Scientist: The target is a bacterial PemK/MazF family toxin, with this sequence: MVAAQDQFPDAGDLYWLDFGEASGHEQSGRRPALVVSPRSYNSSSSFVVVCPVTRQSKPWPYKVPLVASSEISGFVLVDQVRSVDRRLRLRRFGGRASDDSLSEVRSVLASILGIPVAP

The starting nanobody, numbered sequentially along its chain, is: QVQLVESGGGLVQAGGSLRLSCAASGSPISIYNVGWYRQAPGKQRDFLAVITSGGLIYYADSVKGRFTISRDNAKNTAYLQMNSLKVEDTAVYYCAAWRYGGDLPVYWGQGTQVTVSS

Predicted starting complex, target first:
């Protein structure tokens, strides 16, 4: 990985996360995720806020398709947003989501949280 | 409540093209995410493409470059343009609609048969 411009995750970044020991075989507990918290938060906190990415394509009101120039593909599970320890969990940078994908994810997240969003 | 009716299926030779339509009634299609799926006999229903209410478009790897999803809000209709058809594309094709943050039900059409002959 090229060192990110500031070495901290930014909103729109994709990472492979280590969620500890998985009960299944795939990725041995690694899962892809989209960073939704901005660098300003991520650089001043031990945590980063992420949404997992799945390849499961069944319709769900809180899935947003991930459009990215990345090996990571699928759908962002916006209703599974979580805070994770940045140093412990972020393993490998996986590219960036398109600005449009990130914007749609953030709009859905604001709706989940009851935050008004201007039209 | 939206109702969806697919049309445009039929028999086509390999290498040919078809355009499927998903006509919506009862609600504006523009407020929905719209997906196309297909099911061949004895197989699970497969995802093909989605156009979100926000305009994002995403394709399954199996159809990238051959299929194009679109939406015409004035006609309240979504489309799936299918080019370079293969025998393996033979299936019943379904459209589906659902809303972000909405009460659950995914609305499905009844399907349209596409048969690709060699």
């Amino acid at each position: 990985m090229v060192a990110a411009q500031d070495q901290f995750p930014d909103a729109g970044d994709l990472y492979w996360l280590d969620f500890g020991e998985a009960s299944g075989h795939e990725q041995s507990g690694r899962r892809p995720a989209l960073v939704v918290s901005p660098r300003s938060y991520n650089s001043s906190s031990s945590f980063v806020v992420v949404c997992p990415v799945t390849r499961q394509s069944k319709p769900w009101p809180y899935k947003v398709p991930l459009v990215a120039s990345s090996e990571i593909s699928g759908f962002v599970l916006v209703d599974q947003v979580r805070s994770v320890d940045r140093r412990l969990r972020l393993r490998r940078f996986g590219g960036r989501a398109s600005d449009d994908s990130l914007s749609e994810v953030r709009s859905v997240l604001a709706s989940i949280l009851g935050i008004p969003v201007a039209p | 409540q939206v109702q969806l009716v697919e049309s445009g299926g039929g028999l086509v030779q390999a290498g040919g093209s078809l355009r499927l339509s998903c006509a919506a009634s009862g609600s504006p299609i523009s407020i929905y995410n719209v997906g196309w799926y297909r099911q061949a006999p004895g197989k699970q229903r497969d995802f093909l493409a989605v156009i979100t209410s926000g305009g994002l478009i995403y394709y399954a790897d199996s159809v990238k470059g051959r299929f194009t999803i679109s939406r015409d809000n004035a006609k309240n209709t979504a489309y799936l343009q299918m080019n370079s058809l293969k025998v393996e594309d033979t299936a019943v094709y379904y459209c589906a609609a659902w809303r972000y943050g909405g009460d659950l039900p995914v609305y499905w059409g009844q399907g349209t048969q596409v048969t690709v002959s060699s």

How does it sit?

Colleague: Its CDR2 gathers around the target's Pro65, while CDR3 and the framework cover the target's loop from Ser57 to Pro61. Both CDRs reach the target's helical Glu104. These structures and all binding effects are computed, so they may be mistaken.

Scientist: Call the best design so far the parent sequence. What about the replacements p.Pro28Thr/p.Ile31Ser, at CDR1 residues with no steady target contact?

Colleague: The pair is predicted to be advantageous and enters the parent sequence. Neither new residue holds onto the target either, so contacts don't explain the gain.

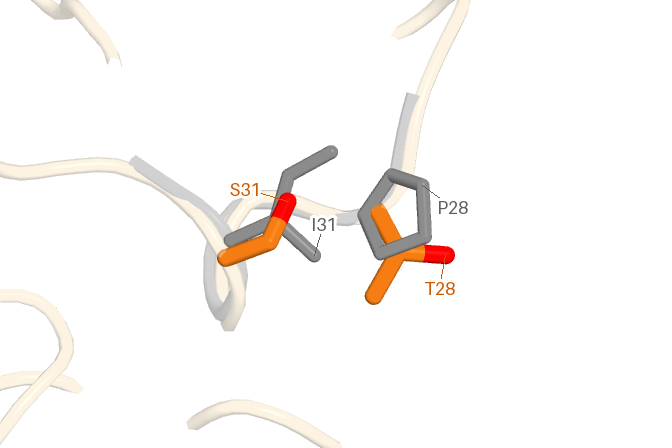
The p.Pro28Thr/p.Ile31Ser sites, with old side chains gray and new ones orange; target residues, blue in other close-ups, are too distant to appear. Throughout, dashed lines are the polar contacts of just the one model drawn; the text counts only contacts that most of the models share.

Scientist: And p.Leu56Ile/p.Tyr58Phe/p.Gly101Asp? Leu56 packs against the target's Pro65, Asp100, Ser101 and Glu104. Tyr58 lies on the target's Pro65, Gly74 and Phe75, hydrogen-bonding to Gly74's backbone. Gly101 makes a backbone-to-backbone hydrogen bond with the target's Pro61.

Colleague: This variant is predicted to bind far more weakly, with no reliable placement on the target. Three contact residues change together, so none can be singled out.

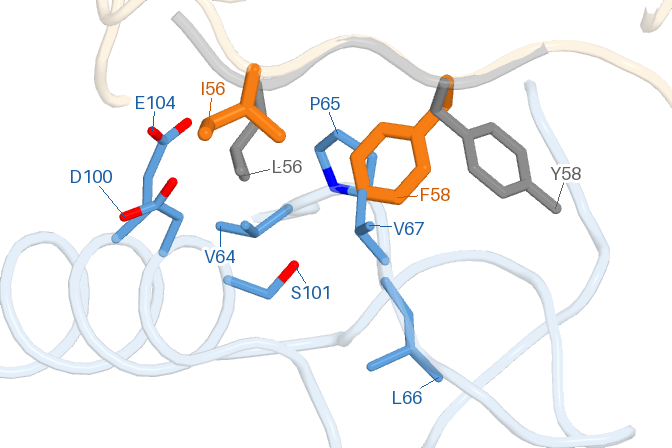
p.Leu56Ile/p.Tyr58Phe overlaid on the parent pose, near target Pro65 and Glu104.

Scientist: What does p.Tyr58Leu do, replacing that same ring and hydroxyl?

Colleague: It is predicted to be tolerated, with little change, and the parent sequence stays. Leucine loses the bond to the target's Gly74 but still covers Pro65 and Phe75, suggesting that nonpolar packing there can suffice.

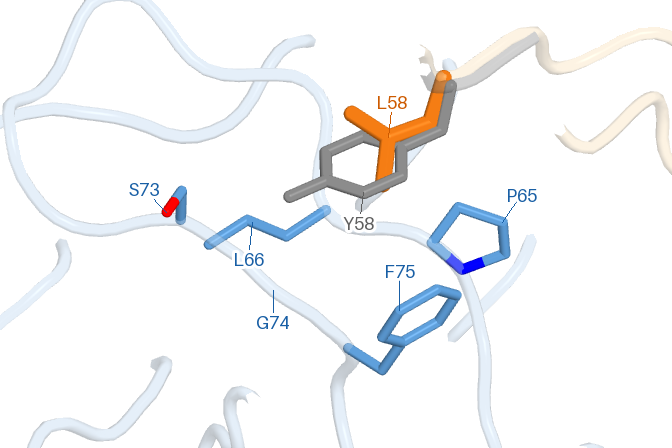
p.Tyr58Leu beside target Pro65, Gly74 and Phe75.

Scientist: In CDR3, Arg99 only grazes the target's Pro61. How does p.Arg99Ser fare?

Colleague: It is predicted to be severely damaging, leaving the docking uncertain. So slight a contact hardly explains that; arginine may instead support the shape of CDR3.

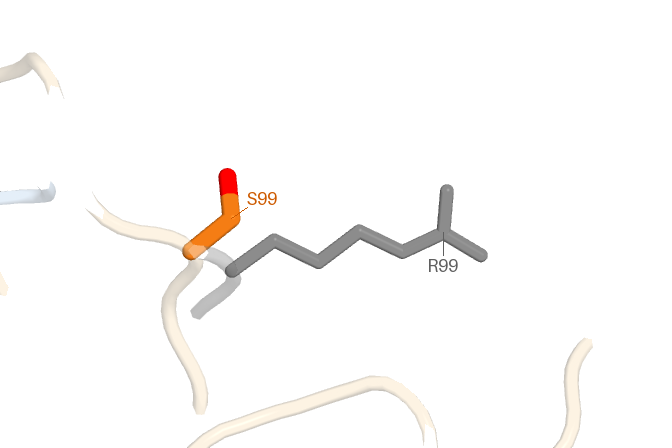
p.Arg99Ser overlaid on the parent pose, with no target residue close enough to draw.

Scientist: Take p.Ile29Leu/p.Tyr58Leu/p.Gly102Ala. Ile29 in CDR1 has no steady contact, Tyr58 covers the target's Pro65 and Phe75, and Gly102 in CDR3 brushes the target's Pro61 and Tyr62.

Colleague: Weaker binding is predicted. Leu58 packs as it did alone, the other two sites' contacts are unchanged, and Leu56 adds the target's Val67. Since Leu58 alone is tolerated, the cost probably involves Leu29, Ala102 or the combination.

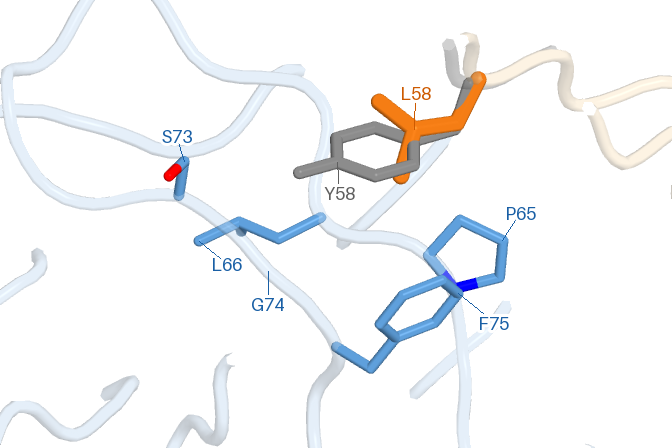
p.Tyr58Leu within this variant, near target Pro65 and Phe75.

Scientist: What about p.Leu56Tyr/p.Arg99Tyr/p.Leu104Ile? Leu56 sits between the target's Pro65 and helix, Arg99 skims the target's Pro61, and the nanobody's Leu104 makes no lasting contact.

Colleague: The set is predicted to be very damaging, and no dependable pose emerges. Losing Arg99 might be enough, though tyrosine could also crowd position 56.

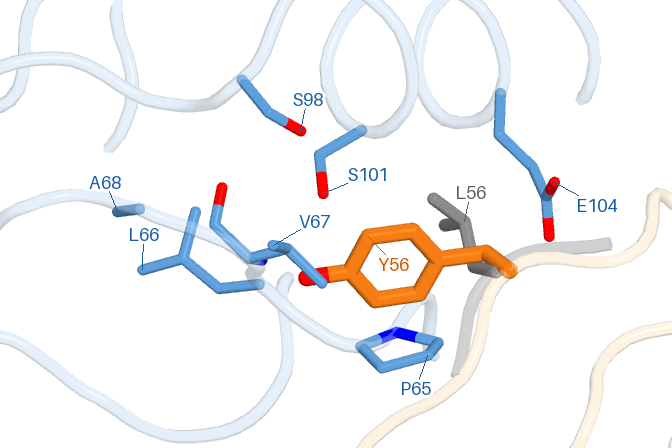
p.Leu56Tyr overlaid on the parent pose, near target Pro65, Val67 and Glu104.

Scientist: And p.Tyr58Arg/p.Gly102Pro, at the residues facing the target's Phe75 and its Pro61 and Tyr62, respectively?

Colleague: That variant is predicted to bind much more weakly. Arg58 hydrogen-bonds to the target's backbone at Leu66 and Gly74 but leaves Phe75, and Pro102 just brushes Tyr62. Lost aromatic packing or a constrained CDR3 could outweigh the extra bond.

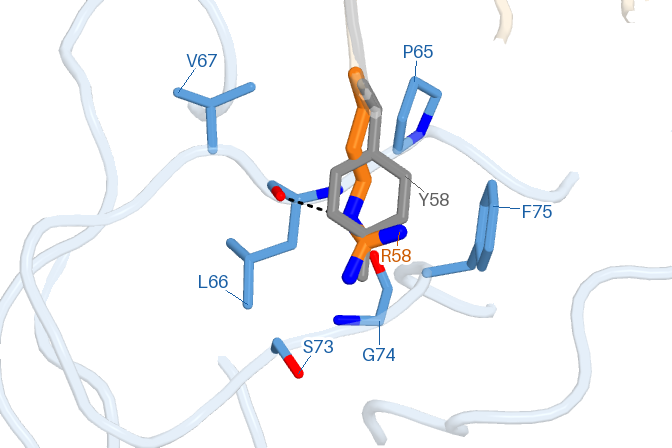
p.Tyr58Arg beside target Leu66, Gly74 and Phe75.

Scientist: Consider p.Tyr58Arg/p.Arg99Leu/p.Leu104Phe. Of the old residues, only Tyr58, on the target's Pro65, Gly74 and Phe75, makes substantial contact.

Colleague: Together they are predicted to be highly damaging, and the nanobody finds no convincing position. Arg99 is again missing, but its share of the loss is unknown.

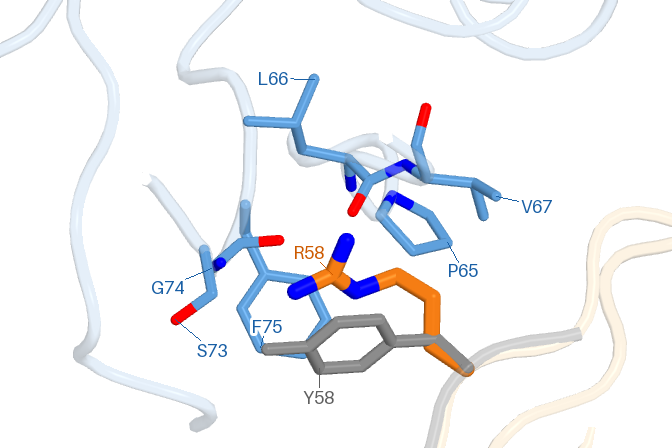
p.Tyr58Arg overlaid on the parent pose, near target Pro65 and Phe75.

Scientist: Within CDR2, what of p.Leu56Val/p.Ile57Leu/p.Tyr58Phe? Leu56 and Tyr58 flank the target's Pro65, and Ile57 lightly meets the target's Val67.

Colleague: Much weaker binding is predicted, without a trustworthy pose. Valine shortens the reach toward the target's helix and phenylalanine lacks the hydroxyl, though no single cause is isolated.

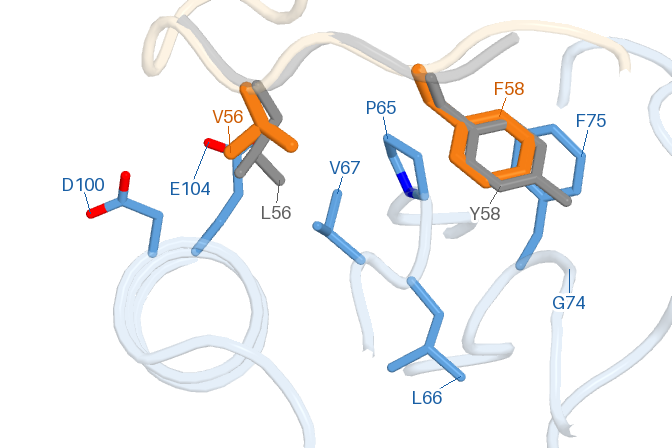
p.Leu56Val/p.Tyr58Phe near target Pro65, Phe75 and Glu104.

Scientist: Gly101 pairs its backbone with that of the target's Pro61. What happens with p.Gly101Phe?

Colleague: It is predicted to be severely damaging, and the placement becomes unreliable. Such a close backbone approach probably leaves little room for a side chain, which would also fit the earlier aspartate variant.

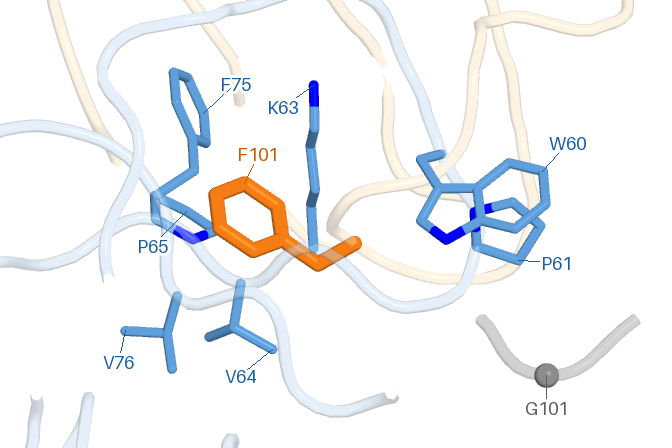
p.Gly101Phe overlaid on the parent pose, near target Pro61, Lys63 and Val64.

Scientist: Its neighbor Tyr100 packs against the target's Val64, Glu104 and Val108 and hydrogen-bonds to Glu104. And p.Tyr100Val?

Colleague: The variant is predicted to bind far more weakly, with no settled pose. Valine is probably too short to fill that space, and it has no hydroxyl for the glutamate.

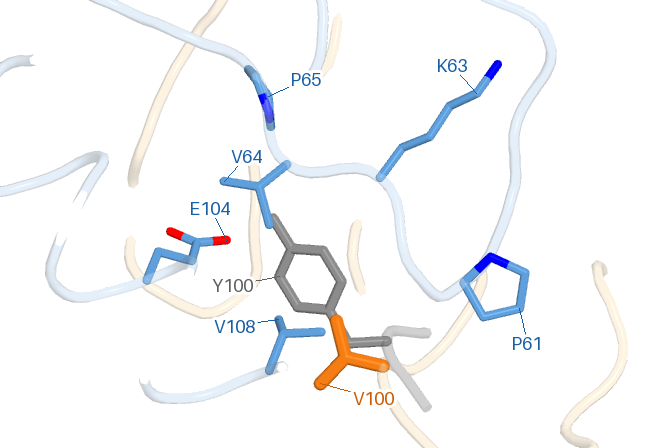
p.Tyr100Val facing target Val64, Glu104 and Val108.

Scientist: How about p.Gly54Ser/p.Tyr100Ile? Gly54 in CDR2 only skims the target's Glu104, to which Tyr100 bonds.

Colleague: The pair is predicted to be very damaging, again without a credible pose. Isoleucine shares valine's shortcomings, making it the likelier cause, although serine's part isn't separated.

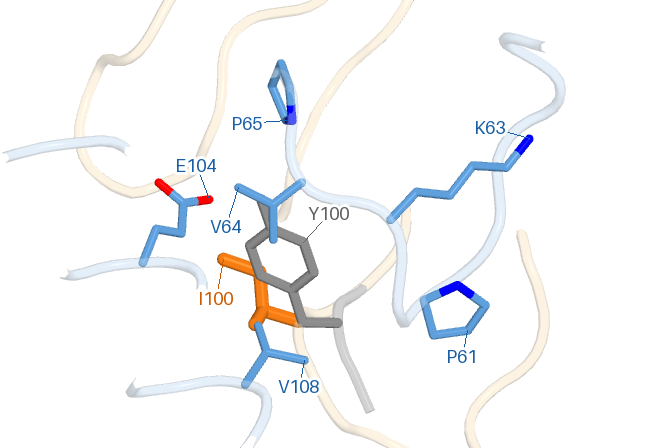
p.Tyr100Ile near target Val64, Glu104 and Val108.

Scientist: What about p.Gly102Arg, where glycine lightly touches the target's Pro61 and Tyr62?

Colleague: Far weaker binding is predicted. Arg102 packs on the target's Tyr62 and bonds to it through its backbone, and Tyr58 gains the target's Leu66. But Gly101 loses its bond to the target's Pro61, suggesting that the loop shifts.

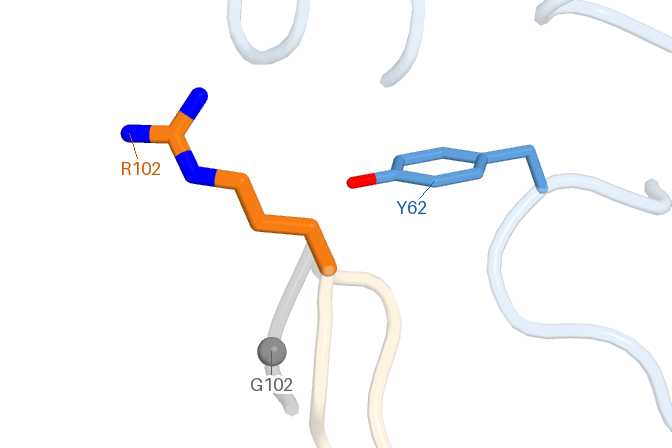
p.Gly102Arg beside target Tyr62, with the parent overlaid on the variant's pose.

Scientist: And p.Gly55Asp/p.Leu56Phe/p.Leu104Thr? Gly55 in CDR2 grazes the target's Glu104, Leu56 packs against it, and the nanobody's Leu104 has no steady partner.

Colleague: This combination is predicted to be highly damaging, leaving the binding position unresolved. Aspartate might be repelled by the target's Asp100 and Glu104, or phenylalanine might be too bulky.

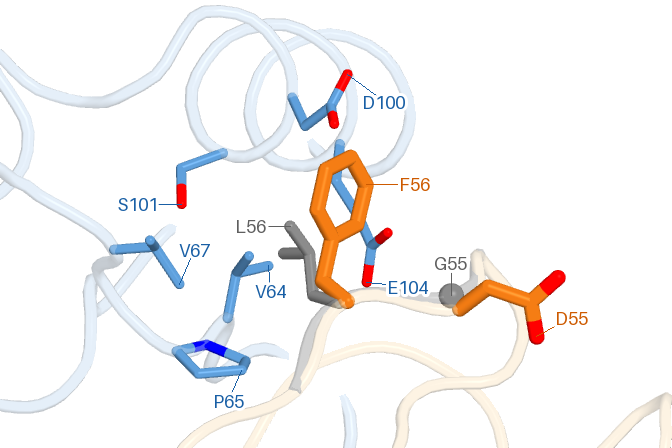
p.Gly55Asp/p.Leu56Phe overlaid on the parent pose, near target Asp100 and Glu104.

Scientist: Back at Tyr58, which rests on the target's Pro65, Gly74 and Phe75, what does p.Tyr58Asp do?

Colleague: It is predicted to bind much more weakly. Asp58 touches the target's Pro65 and Val67 but abandons Gly74 and Phe75. Gly101 also loses its backbone bond, while Gly102 gains one to the target's Tyr62. A short, negative side chain probably suits this patch of rings and backbone carbonyls poorly.

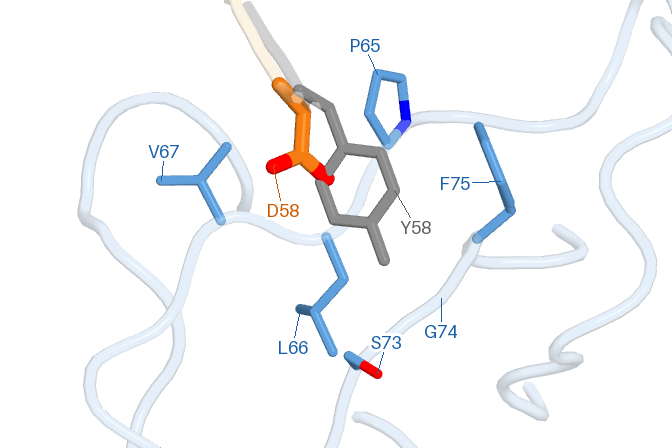
p.Tyr58Asp near target Pro65, Val67 and Phe75.

Scientist: And p.Gly102Leu, at the glycine skimming the target's Pro61 and Tyr62?

Colleague: It is predicted to be severely damaging, although leucine packs on the target's Tyr62 and forms a backbone hydrogen bond to it. Contacts don't explain the loss. Every variant replacing Gly102 fares worse, so the loop may need glycine's conformational freedom.

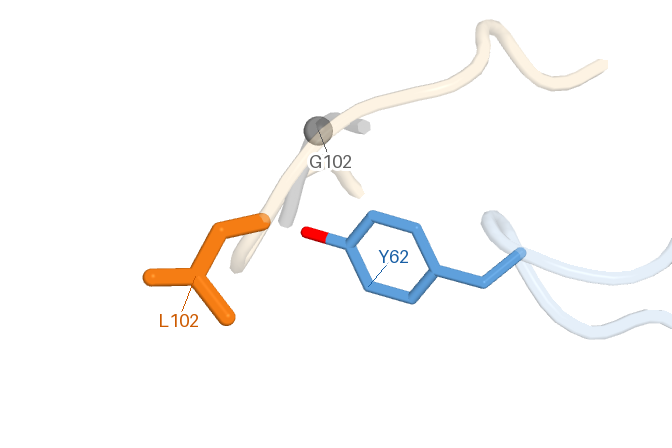
p.Gly102Leu beside target Tyr62.

Scientist: Val106 in CDR3 packs against the target's Pro59. What about p.Val106Ala?

Colleague: This variant is predicted to bind more tightly and becomes the parent sequence. Alanine keeps the same contact; perhaps its smaller side chain lets the proline settle more comfortably.

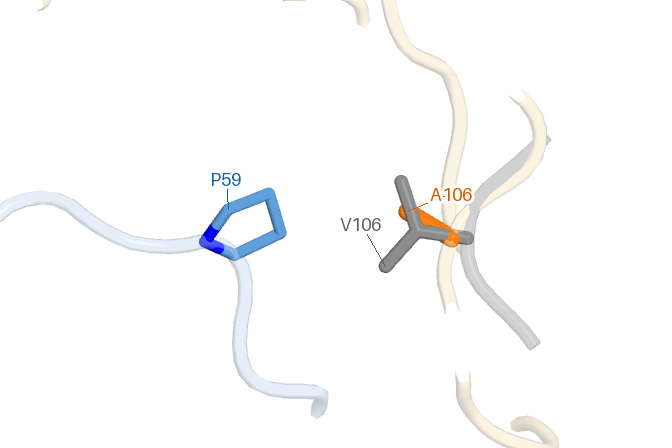
p.Val106Ala against target Pro59.

Scientist: What of p.Gly54Ser/p.Tyr58Lys/p.Pro105Asn? Gly54 grazes the target's Glu104, Tyr58 bonds to the target's Gly74 backbone, and Pro105 in CDR3 has no steady contact.

Colleague: The trio is predicted to be advantageous and joins the parent sequence. Ser54 hydrogen-bonds to the target's Glu104. The nanobody's Lys58 retains packing on the target's Pro65, Gly74 and Phe75, and now bonds to Ser73 and the Leu66 backbone. Leu56 adds the target's Val67, while Asn105 holds no steady contact. Adding polar bonds while preserving packing plausibly helps, but no one replacement can take the credit.

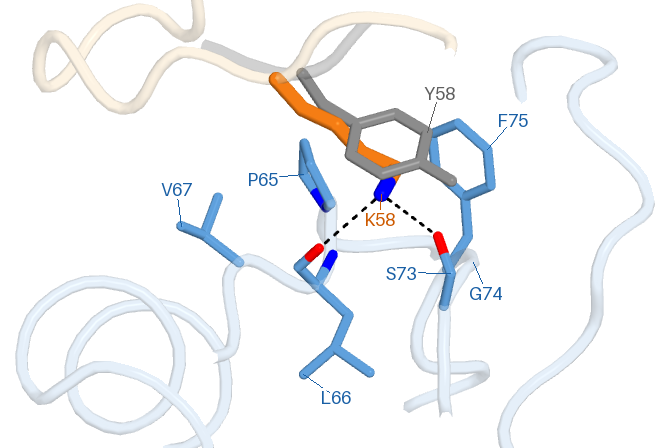
p.Tyr58Lys among target Pro65, Leu66, Ser73 and Phe75.

Scientist: And p.Tyr100Pro, at the tyrosine spanning the target's Val64, Glu104 and Val108?

Colleague: It is predicted to be very damaging, so the parent sequence stands. Proline loses all three contacts and merely brushes the target's Pro61. Like valine and isoleucine, it presumably cannot match tyrosine's reach or hydroxyl.

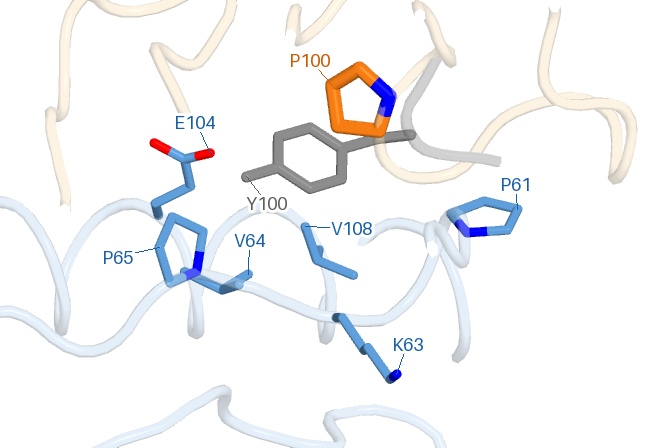
p.Tyr100Pro near target Pro61, Val64, Glu104 and Val108.

Scientist: Which design is best overall?

Colleague: The one carrying p.Pro28Thr/p.Ile31Ser/p.Gly54Ser/p.Tyr58Lys/p.Pro105Asn/p.Val106Ala. It has a confidently modelled interface and is predicted to bind far more tightly than the starting design: QVQLVESGGGLVQAGGSLRLSCAASGSTISSYNVGWYRQAPGKQRDFLAVITSSGLIKYADSVKGRFTISRDNAKNTAYLQMNSLKVEDTAVYYCAAWRYGGDLNAYWGQGTQVTVSS

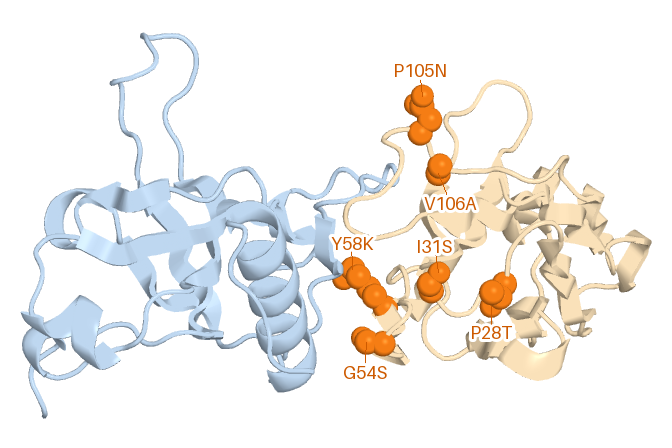
The final complex, with the target pale blue, the nanobody pale orange and changed side chains as orange spheres.

Scientist: So what does this target want from a binder?

Colleague: The predictions favor nonpolar cover for its prolines, with hydrogen bonds around the edges. The nanobody's Val50, Thr52, Leu56 and Lys58 surround the target's Pro65. Its Tyr37, Trp98, Trp108 and a small Ala106 meet the target's Pro59, and Phe47 lies against the target's Ser57 and Phe75. The target's Glu104 takes hydrogen bonds from the hydroxyls of the nanobody's Thr52, Ser54 and Tyr100, whose ring also packs on the target's Val64 and Val108. Nanobody position 58 suits a side chain that reaches the target's Phe75: tyrosine, leucine or, in combination, lysine.

The predictions also favor keeping the nanobody's Arg99, Gly101 and Gly102, which probably shape CDR3 against the target's Pro61. They disfavor smaller residues at 100, bulk at 101 or 102, and aspartate at 58. Leu56 is safest retained, though it is only ever replaced alongside other residues.